Interviewer: What surface does this minibinder cover on its target, a STAS/SEC14 domain-containing protein from Thalassomonas?

The target sequence is: MTDNALDKNNGNNSGNKPGSYSIEHQDNILDTRVYGPLPPQVVEQYHRDMRSACESFQGKKWGALVTYYGGELITPDTEETLISIAKHRIQHGMVANATVILESKHTDLQQMQLKRIYQSCQLEFHVFTNTEIARNWLSQYLAQQ

The starting binder is: MEPPPPYREDELVIFVFDARGRLQALITSREGFDEEELEILRRWAERYGIEFVVVPSSLEEGRRAAERVRERLRRRR

Designer: It covers two stretches of loop and helix. There the target's nonpolar Leu73, Pro76, Leu109 and Met112 lie among acidic Asp77, Glu79, Glu80 and Asp108, basic Lys105 and Arg116, and polar His106. All structures and binding changes here are computed predictions, not measurements.

Interviewer: By your best estimate, do F33Y and E37K strengthen, weaken or preserve binding?

Designer: They weaken it greatly, by this estimate. Originally, the binder's loop residue Phe33 rests against target His106 and Leu109, while its first-helix Glu37 pairs with target Lys105 and hydrogen-bonds to His106. The variant cannot be placed reliably, possibly because lysine now faces lysine.

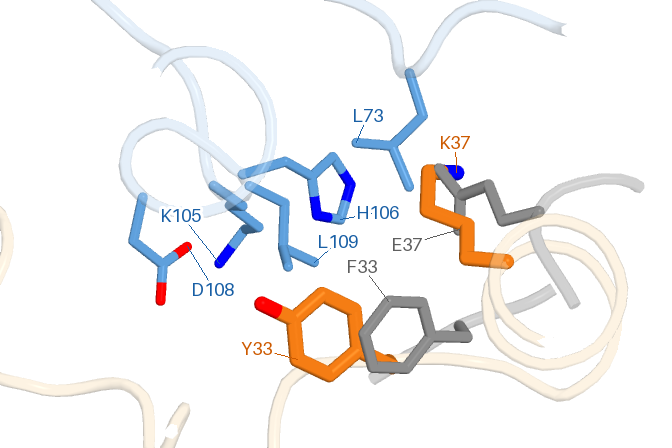
E37K and F33Y, with old side chains gray, new ones orange, and target Leu73, Lys105, His106 and Leu109 blue. Only one of the repeated predictions is pictured each time, with dashes for its possible hydrogen bonds; the text goes by what most predictions agree on, which may be fewer bonds.

Interviewer: Is binding impaired by G32P, I40V and R47E?

Designer: Yes, predicted binding is impaired, and the docking becomes uncertain. The binder's Gly32 only grazes the target, but Ile40 covers target Leu73 and Thr75, and Arg47 forms salt bridges with target Asp77 and Glu80. Shortening the isoleucine or reversing that charge could each contribute.

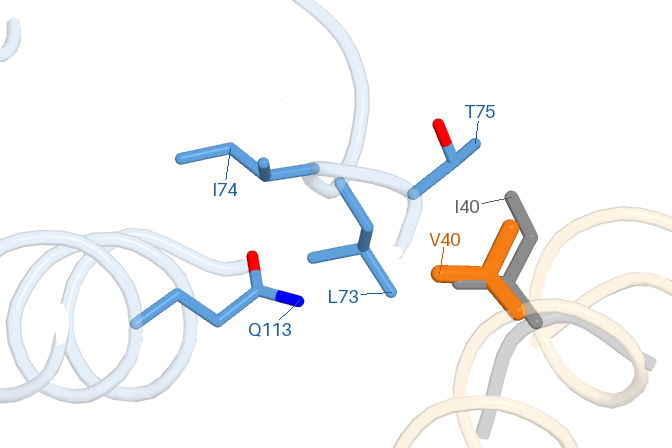
I40V beside target Leu73, Ile74, Thr75 and Gln113.

Interviewer: Would V16L with F52D make a stronger or weaker binder?

Designer: Weaker, as modelled, with no dependable placement. Both original strand residues touch the target's Met112, whose greasy side chain is probably a poor partner for aspartate.

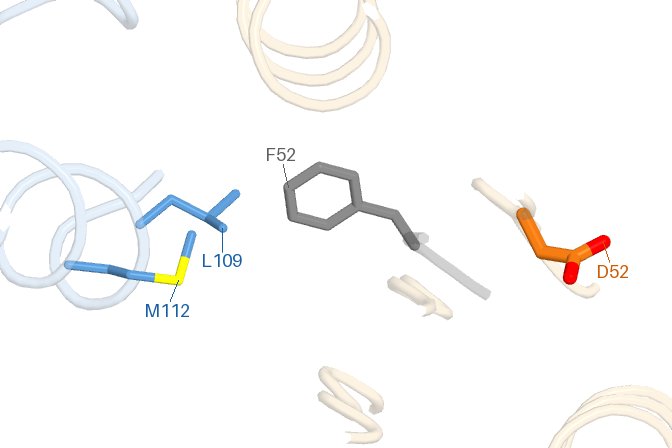
F52D near target Leu109 and Met112, with the variant laid onto the earlier design's pose.

Interviewer: Could Y48D and I50L cost the binder some grip?

Designer: Yes, the predicted grip loosens, leaving the arrangement unclear. Binder Tyr48, on the first helix, lies against target Pro76 and Arg116 and hydrogen-bonds to Glu79, while binder Ile50 merely brushes that arginine. Aspartate removes the ring and may repel Glu79.

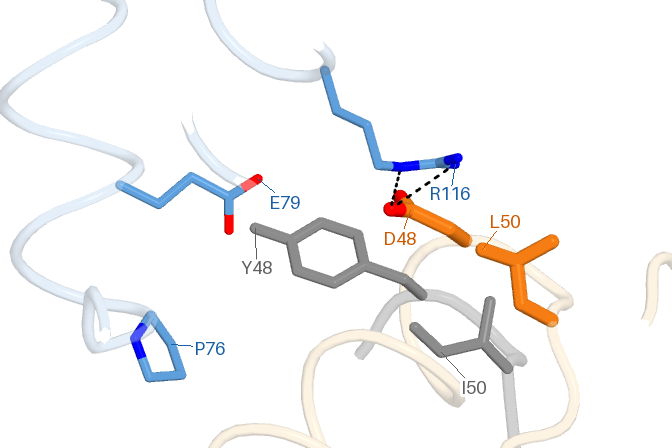
Y48D and I50L beside target Pro76, Glu79 and Arg116.

Interviewer: Say whether P4D with R43E hurts or helps.

Designer: It helps predicted binding, and this becomes the working design. Binder position 4 makes no lasting contact, and helix position 43 touches target Pro76 before and after. Those contacts don't explain the gain, but the binder shifts: its Phe15 now meets target Asp108 and Leu109, while its Val16 and Ile27 disengage.

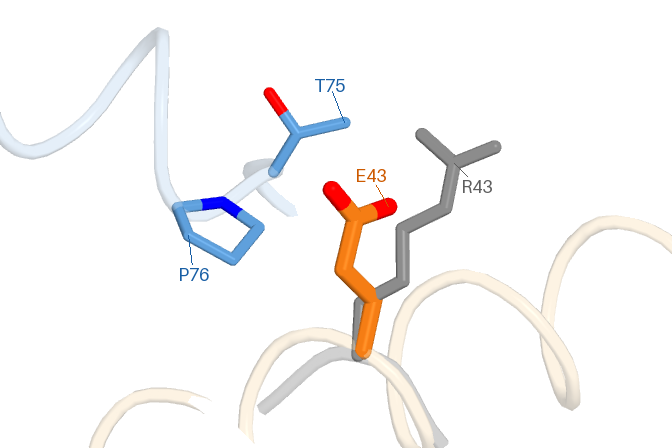
R43E beside target Thr75 and Pro76.

Interviewer: Will the target be bound less tightly after E43V and W44I?

Designer: Yes, less tightly, by prediction. Binder Trp44 hydrogen-bonds to target Glu79 and lies against Gln113 and Arg116, whereas isoleucine reaches only Pro76. Binder Val43 keeps the existing proline contact, so losing tryptophan's broad ring and hydrogen-bond donor seems the likelier cause.

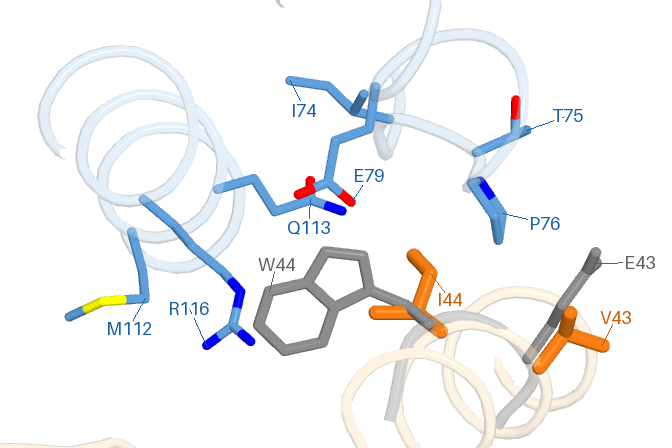
W44I and E43V near target Pro76, Glu79, Gln113 and Arg116.

Interviewer: What is your estimate for L26Y, E37K and L41R?

Designer: Much weaker binding, by this estimate, with no trustworthy fit. The binder's strand Leu26 and helix Leu41 both touch target Leu109, and Leu41 also meets target Leu73. Added bulk and charge may disrupt that nonpolar cluster, while the Glu37 hydrogen bond to target His106 is again removed.

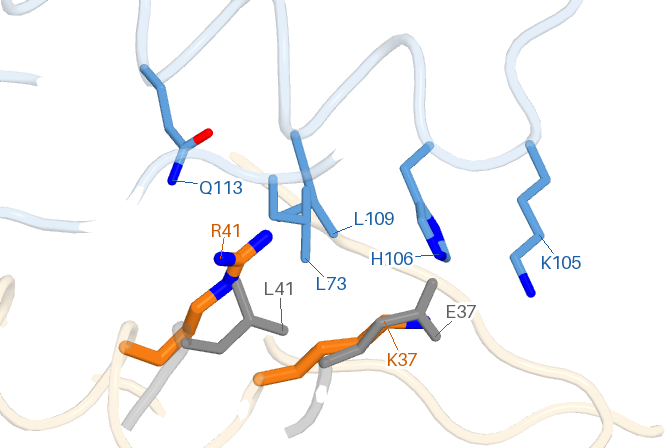
L41R and E37K near target Leu73, Lys105, His106 and Leu109, with the variant laid onto the earlier design's pose.

Interviewer: Do E43K, R47M and Y48R impair binding?

Designer: Yes, severely in the prediction, and no clear docking emerges. The replacements remove binder Arg47's salt bridges to target Asp77 and Glu80, and binder Tyr48's hydrogen bond to target Glu79. Adding positive charges nearby apparently cannot compensate.

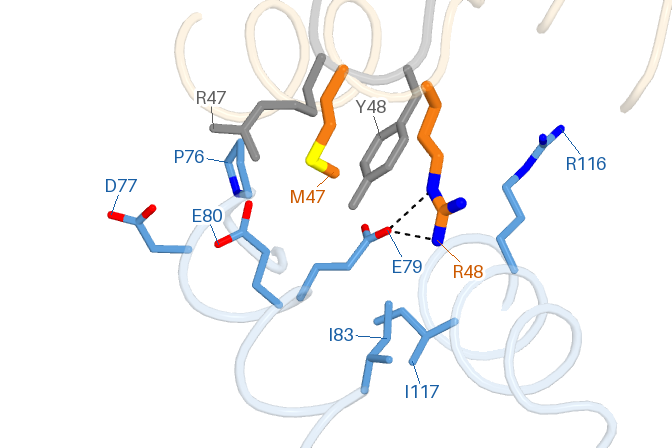
Y48R and R47M near target Pro76, Asp77, Glu79, Glu80 and Arg116.

Interviewer: With D10E and E36R, would you call the binder stronger or weaker?

Designer: Stronger, as computed, and both join the working design. The binder's loop Asp10 sits near the like-charged target Asp108, whereas Glu10 has no persistent contact. On the helix, Arg36 gains a salt bridge to target Glu72. Either less repulsion or new attraction could help.

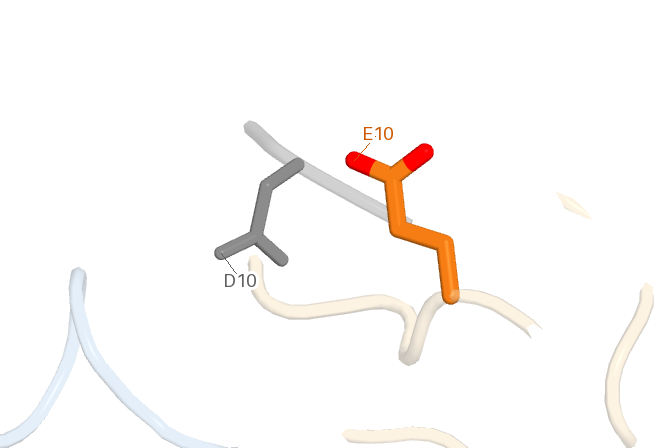
D10E, with the old binder laid onto the new pose and no target residue close enough to draw.

Interviewer: Could F17Y and R63E loosen the grip?

Designer: No, the modelled grip tightens, and both are kept. Neither binder position, on the first strand and second helix respectively, steadily touches the target before or after, so contacts don't explain this.

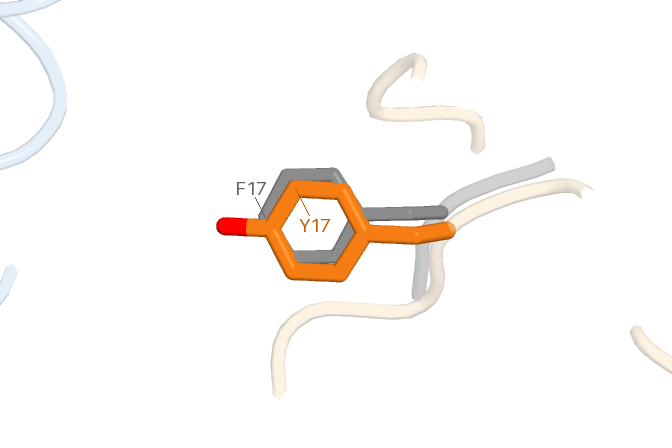
F17Y, with no target residue close enough to draw.

Interviewer: Do V13Y and E43M hurt or help?

Designer: They hurt predicted binding. On the binder's first strand, Tyr13 keeps valine's contact with target Leu109 and adds Asp108, while binder Met43 still touches target Pro76. However, binder Glu11 loses its hydrogen bond to target His106, and binder Trp44 leaves Pro76. The larger ring may nudge the fit.

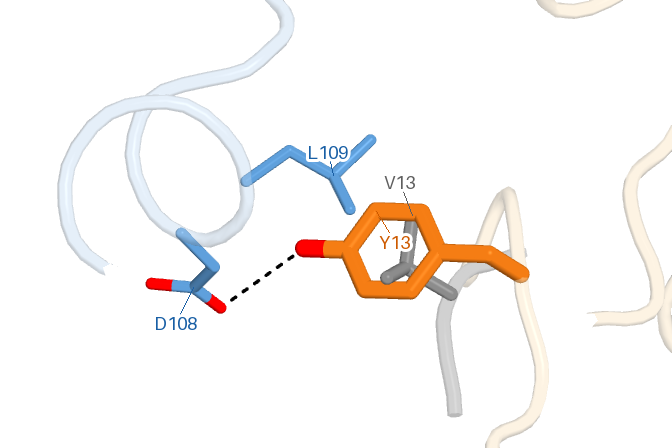
V13Y beside target Asp108 and Leu109.

Interviewer: Is the target held less tightly after L41R and R47P?

Designer: Yes, far less tightly by prediction, with no credible placement. Arginine puts charge where binder Leu41 meets target Leu73 and Leu109. Proline removes binder Arg47's salt bridge to target Asp77 and may distort the helix.

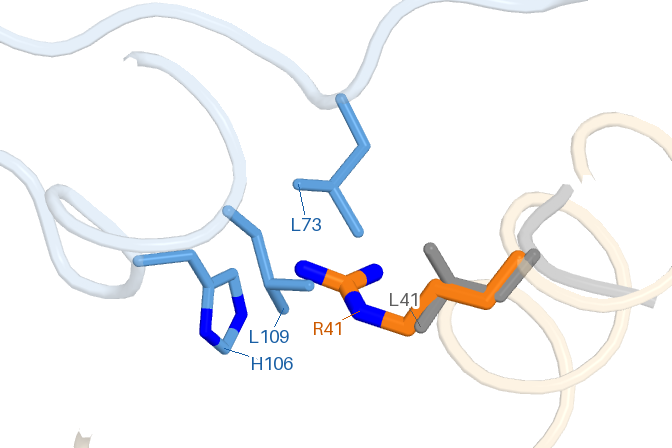
L41R near target Leu73, His106 and Leu109, with the variant laid onto the earlier design's pose.

Interviewer: Would you estimate that F15Y and Y48R strengthen, weaken or preserve binding?

Designer: They weaken it, by this estimate. Binder Tyr15 retains target Leu109 and Met112 but loses Asp108. Binder Arg48 trades tyrosine's hydrogen bond for a salt bridge with target Glu79, yet sits close to target Arg116, where repulsion may offset the attraction.

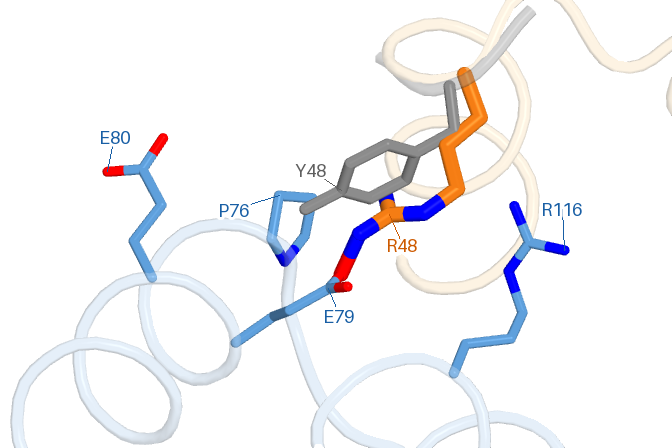
Y48R beside target Pro76, Glu79, Glu80 and Arg116.

Interviewer: Is binding impaired by E11N and I14V?

Designer: Yes, impaired, as modelled. The hydrogen bond from binder loop position 11 moves from target His106 to the backbone of Lys105, and binder Trp44 loses target Gln113. Binder position 14 has no regular target contact either way, though a smaller residue might affect the fold.

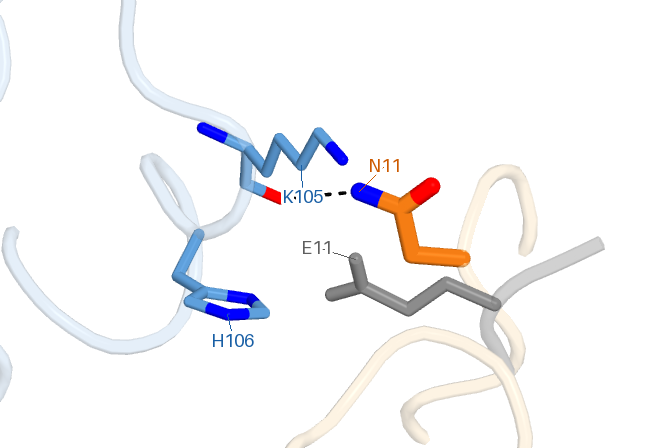
E11N beside target Lys105 and His106.

Interviewer: Would L26W with F33H give a stronger or weaker binder?

Designer: Much weaker, the prediction suggests, with the docking unresolved. Both original binder residues touch target Leu109, and Phe33 also meets target His106. Tryptophan may be too bulky there, and histidine too polar.

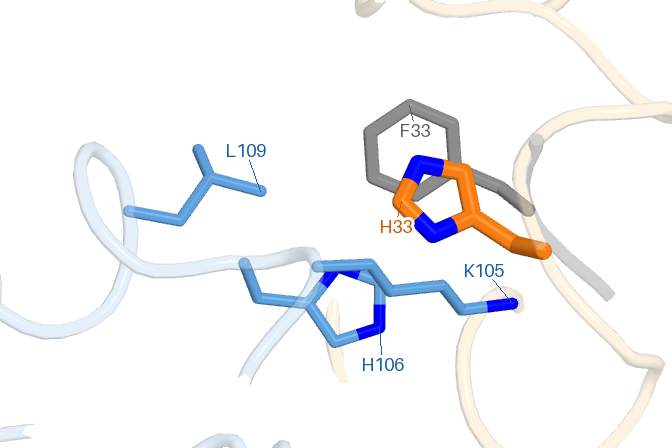
F33H beside target Lys105, His106 and Leu109.

Interviewer: Could D4P, F15M and L23I cost some grip?

Designer: No, the predicted grip tightens, and all three enter the working design. The binder's restored Pro4 makes no lasting contact, Met15 keeps target Asp108, Leu109 and Met112, and loop Ile23 keeps target Met112. Binder Tyr48 gains target Pro76 and Arg116, while binder Leu41 loses target Leu109. Flexible methionine may settle better, but its effect isn't isolated.

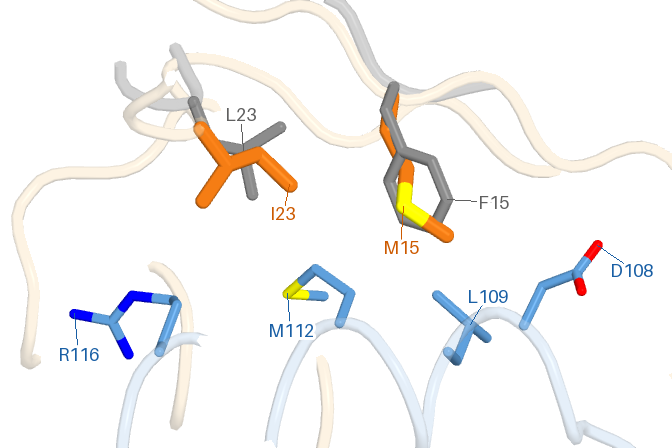
F15M and L23I near target Asp108, Leu109, Met112 and Arg116.

Interviewer: Say whether M15L with Y48F hurts or helps.

Designer: It hurts computed binding. Binder Leu15 keeps only target Met112, although binder Leu41 regains target Leu109. Binder Phe48 preserves tyrosine's contacts, so leucine's shorter reach is a plausible cause.

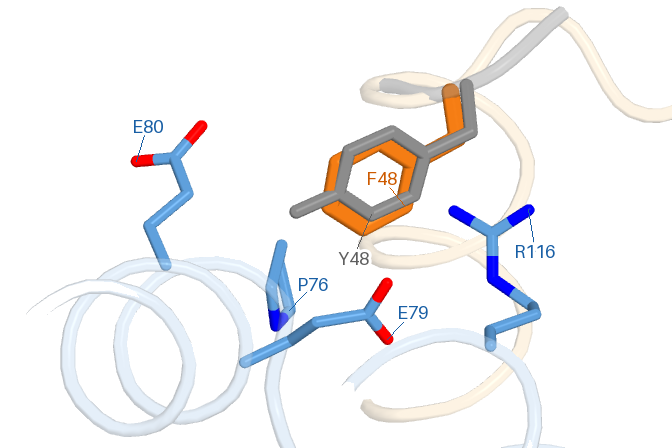
Y48F beside target Pro76, Glu79, Glu80 and Arg116.

Interviewer: Which design comes out best overall?

Designer: The one carrying D10E, F15M, F17Y, L23I, E36R, R43E and R63E. It is predicted to bind far better than the start, with a confidently modelled interface.

Its sequence is: MEPPPPYREEELVIMVYDARGRIQALITSREGFDERELEILREWAERYGIEFVVVPSSLEEGERAAERVRERLRRRR

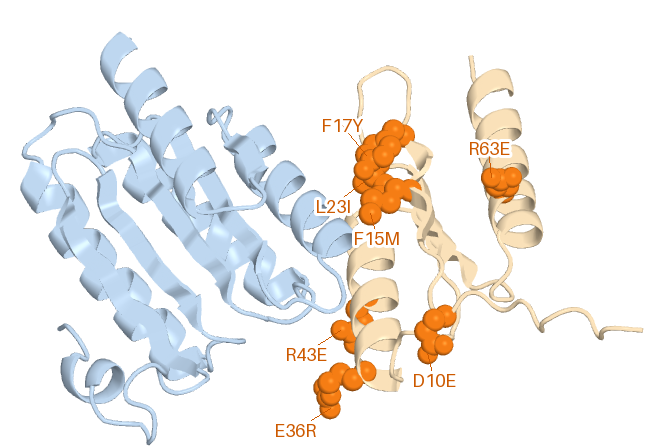
The final complex, with the target pale blue, the binder pale orange, and side chains that differ from the start as orange spheres.

Interviewer: What does this target want from a binder?

Designer: The predictions favor nonpolar cover for target Leu73, Leu109 and Met112, supplied by binder Val13, Met15, Ile23, Leu26, Phe33, Ile40 and Leu41. Beside that patch, the binder's aromatic Trp44 and Tyr48 span target Pro76, Glu79 and Arg116. At the edges, they favor glutamate at binder positions 11 and 37 for the target's Lys105 and His106 loop, and arginine at 47 for target Asp77 and Glu80. Binder Glu43 also stays, although its contact with target Pro76 doesn't reveal why.

Because replacements come in groups, the cautions are inferences. The predictions argue against charge at binder positions 41, 48 and 52, lysine at 37, extra bulk at 13 and 26, and giving up Trp44 or Arg47.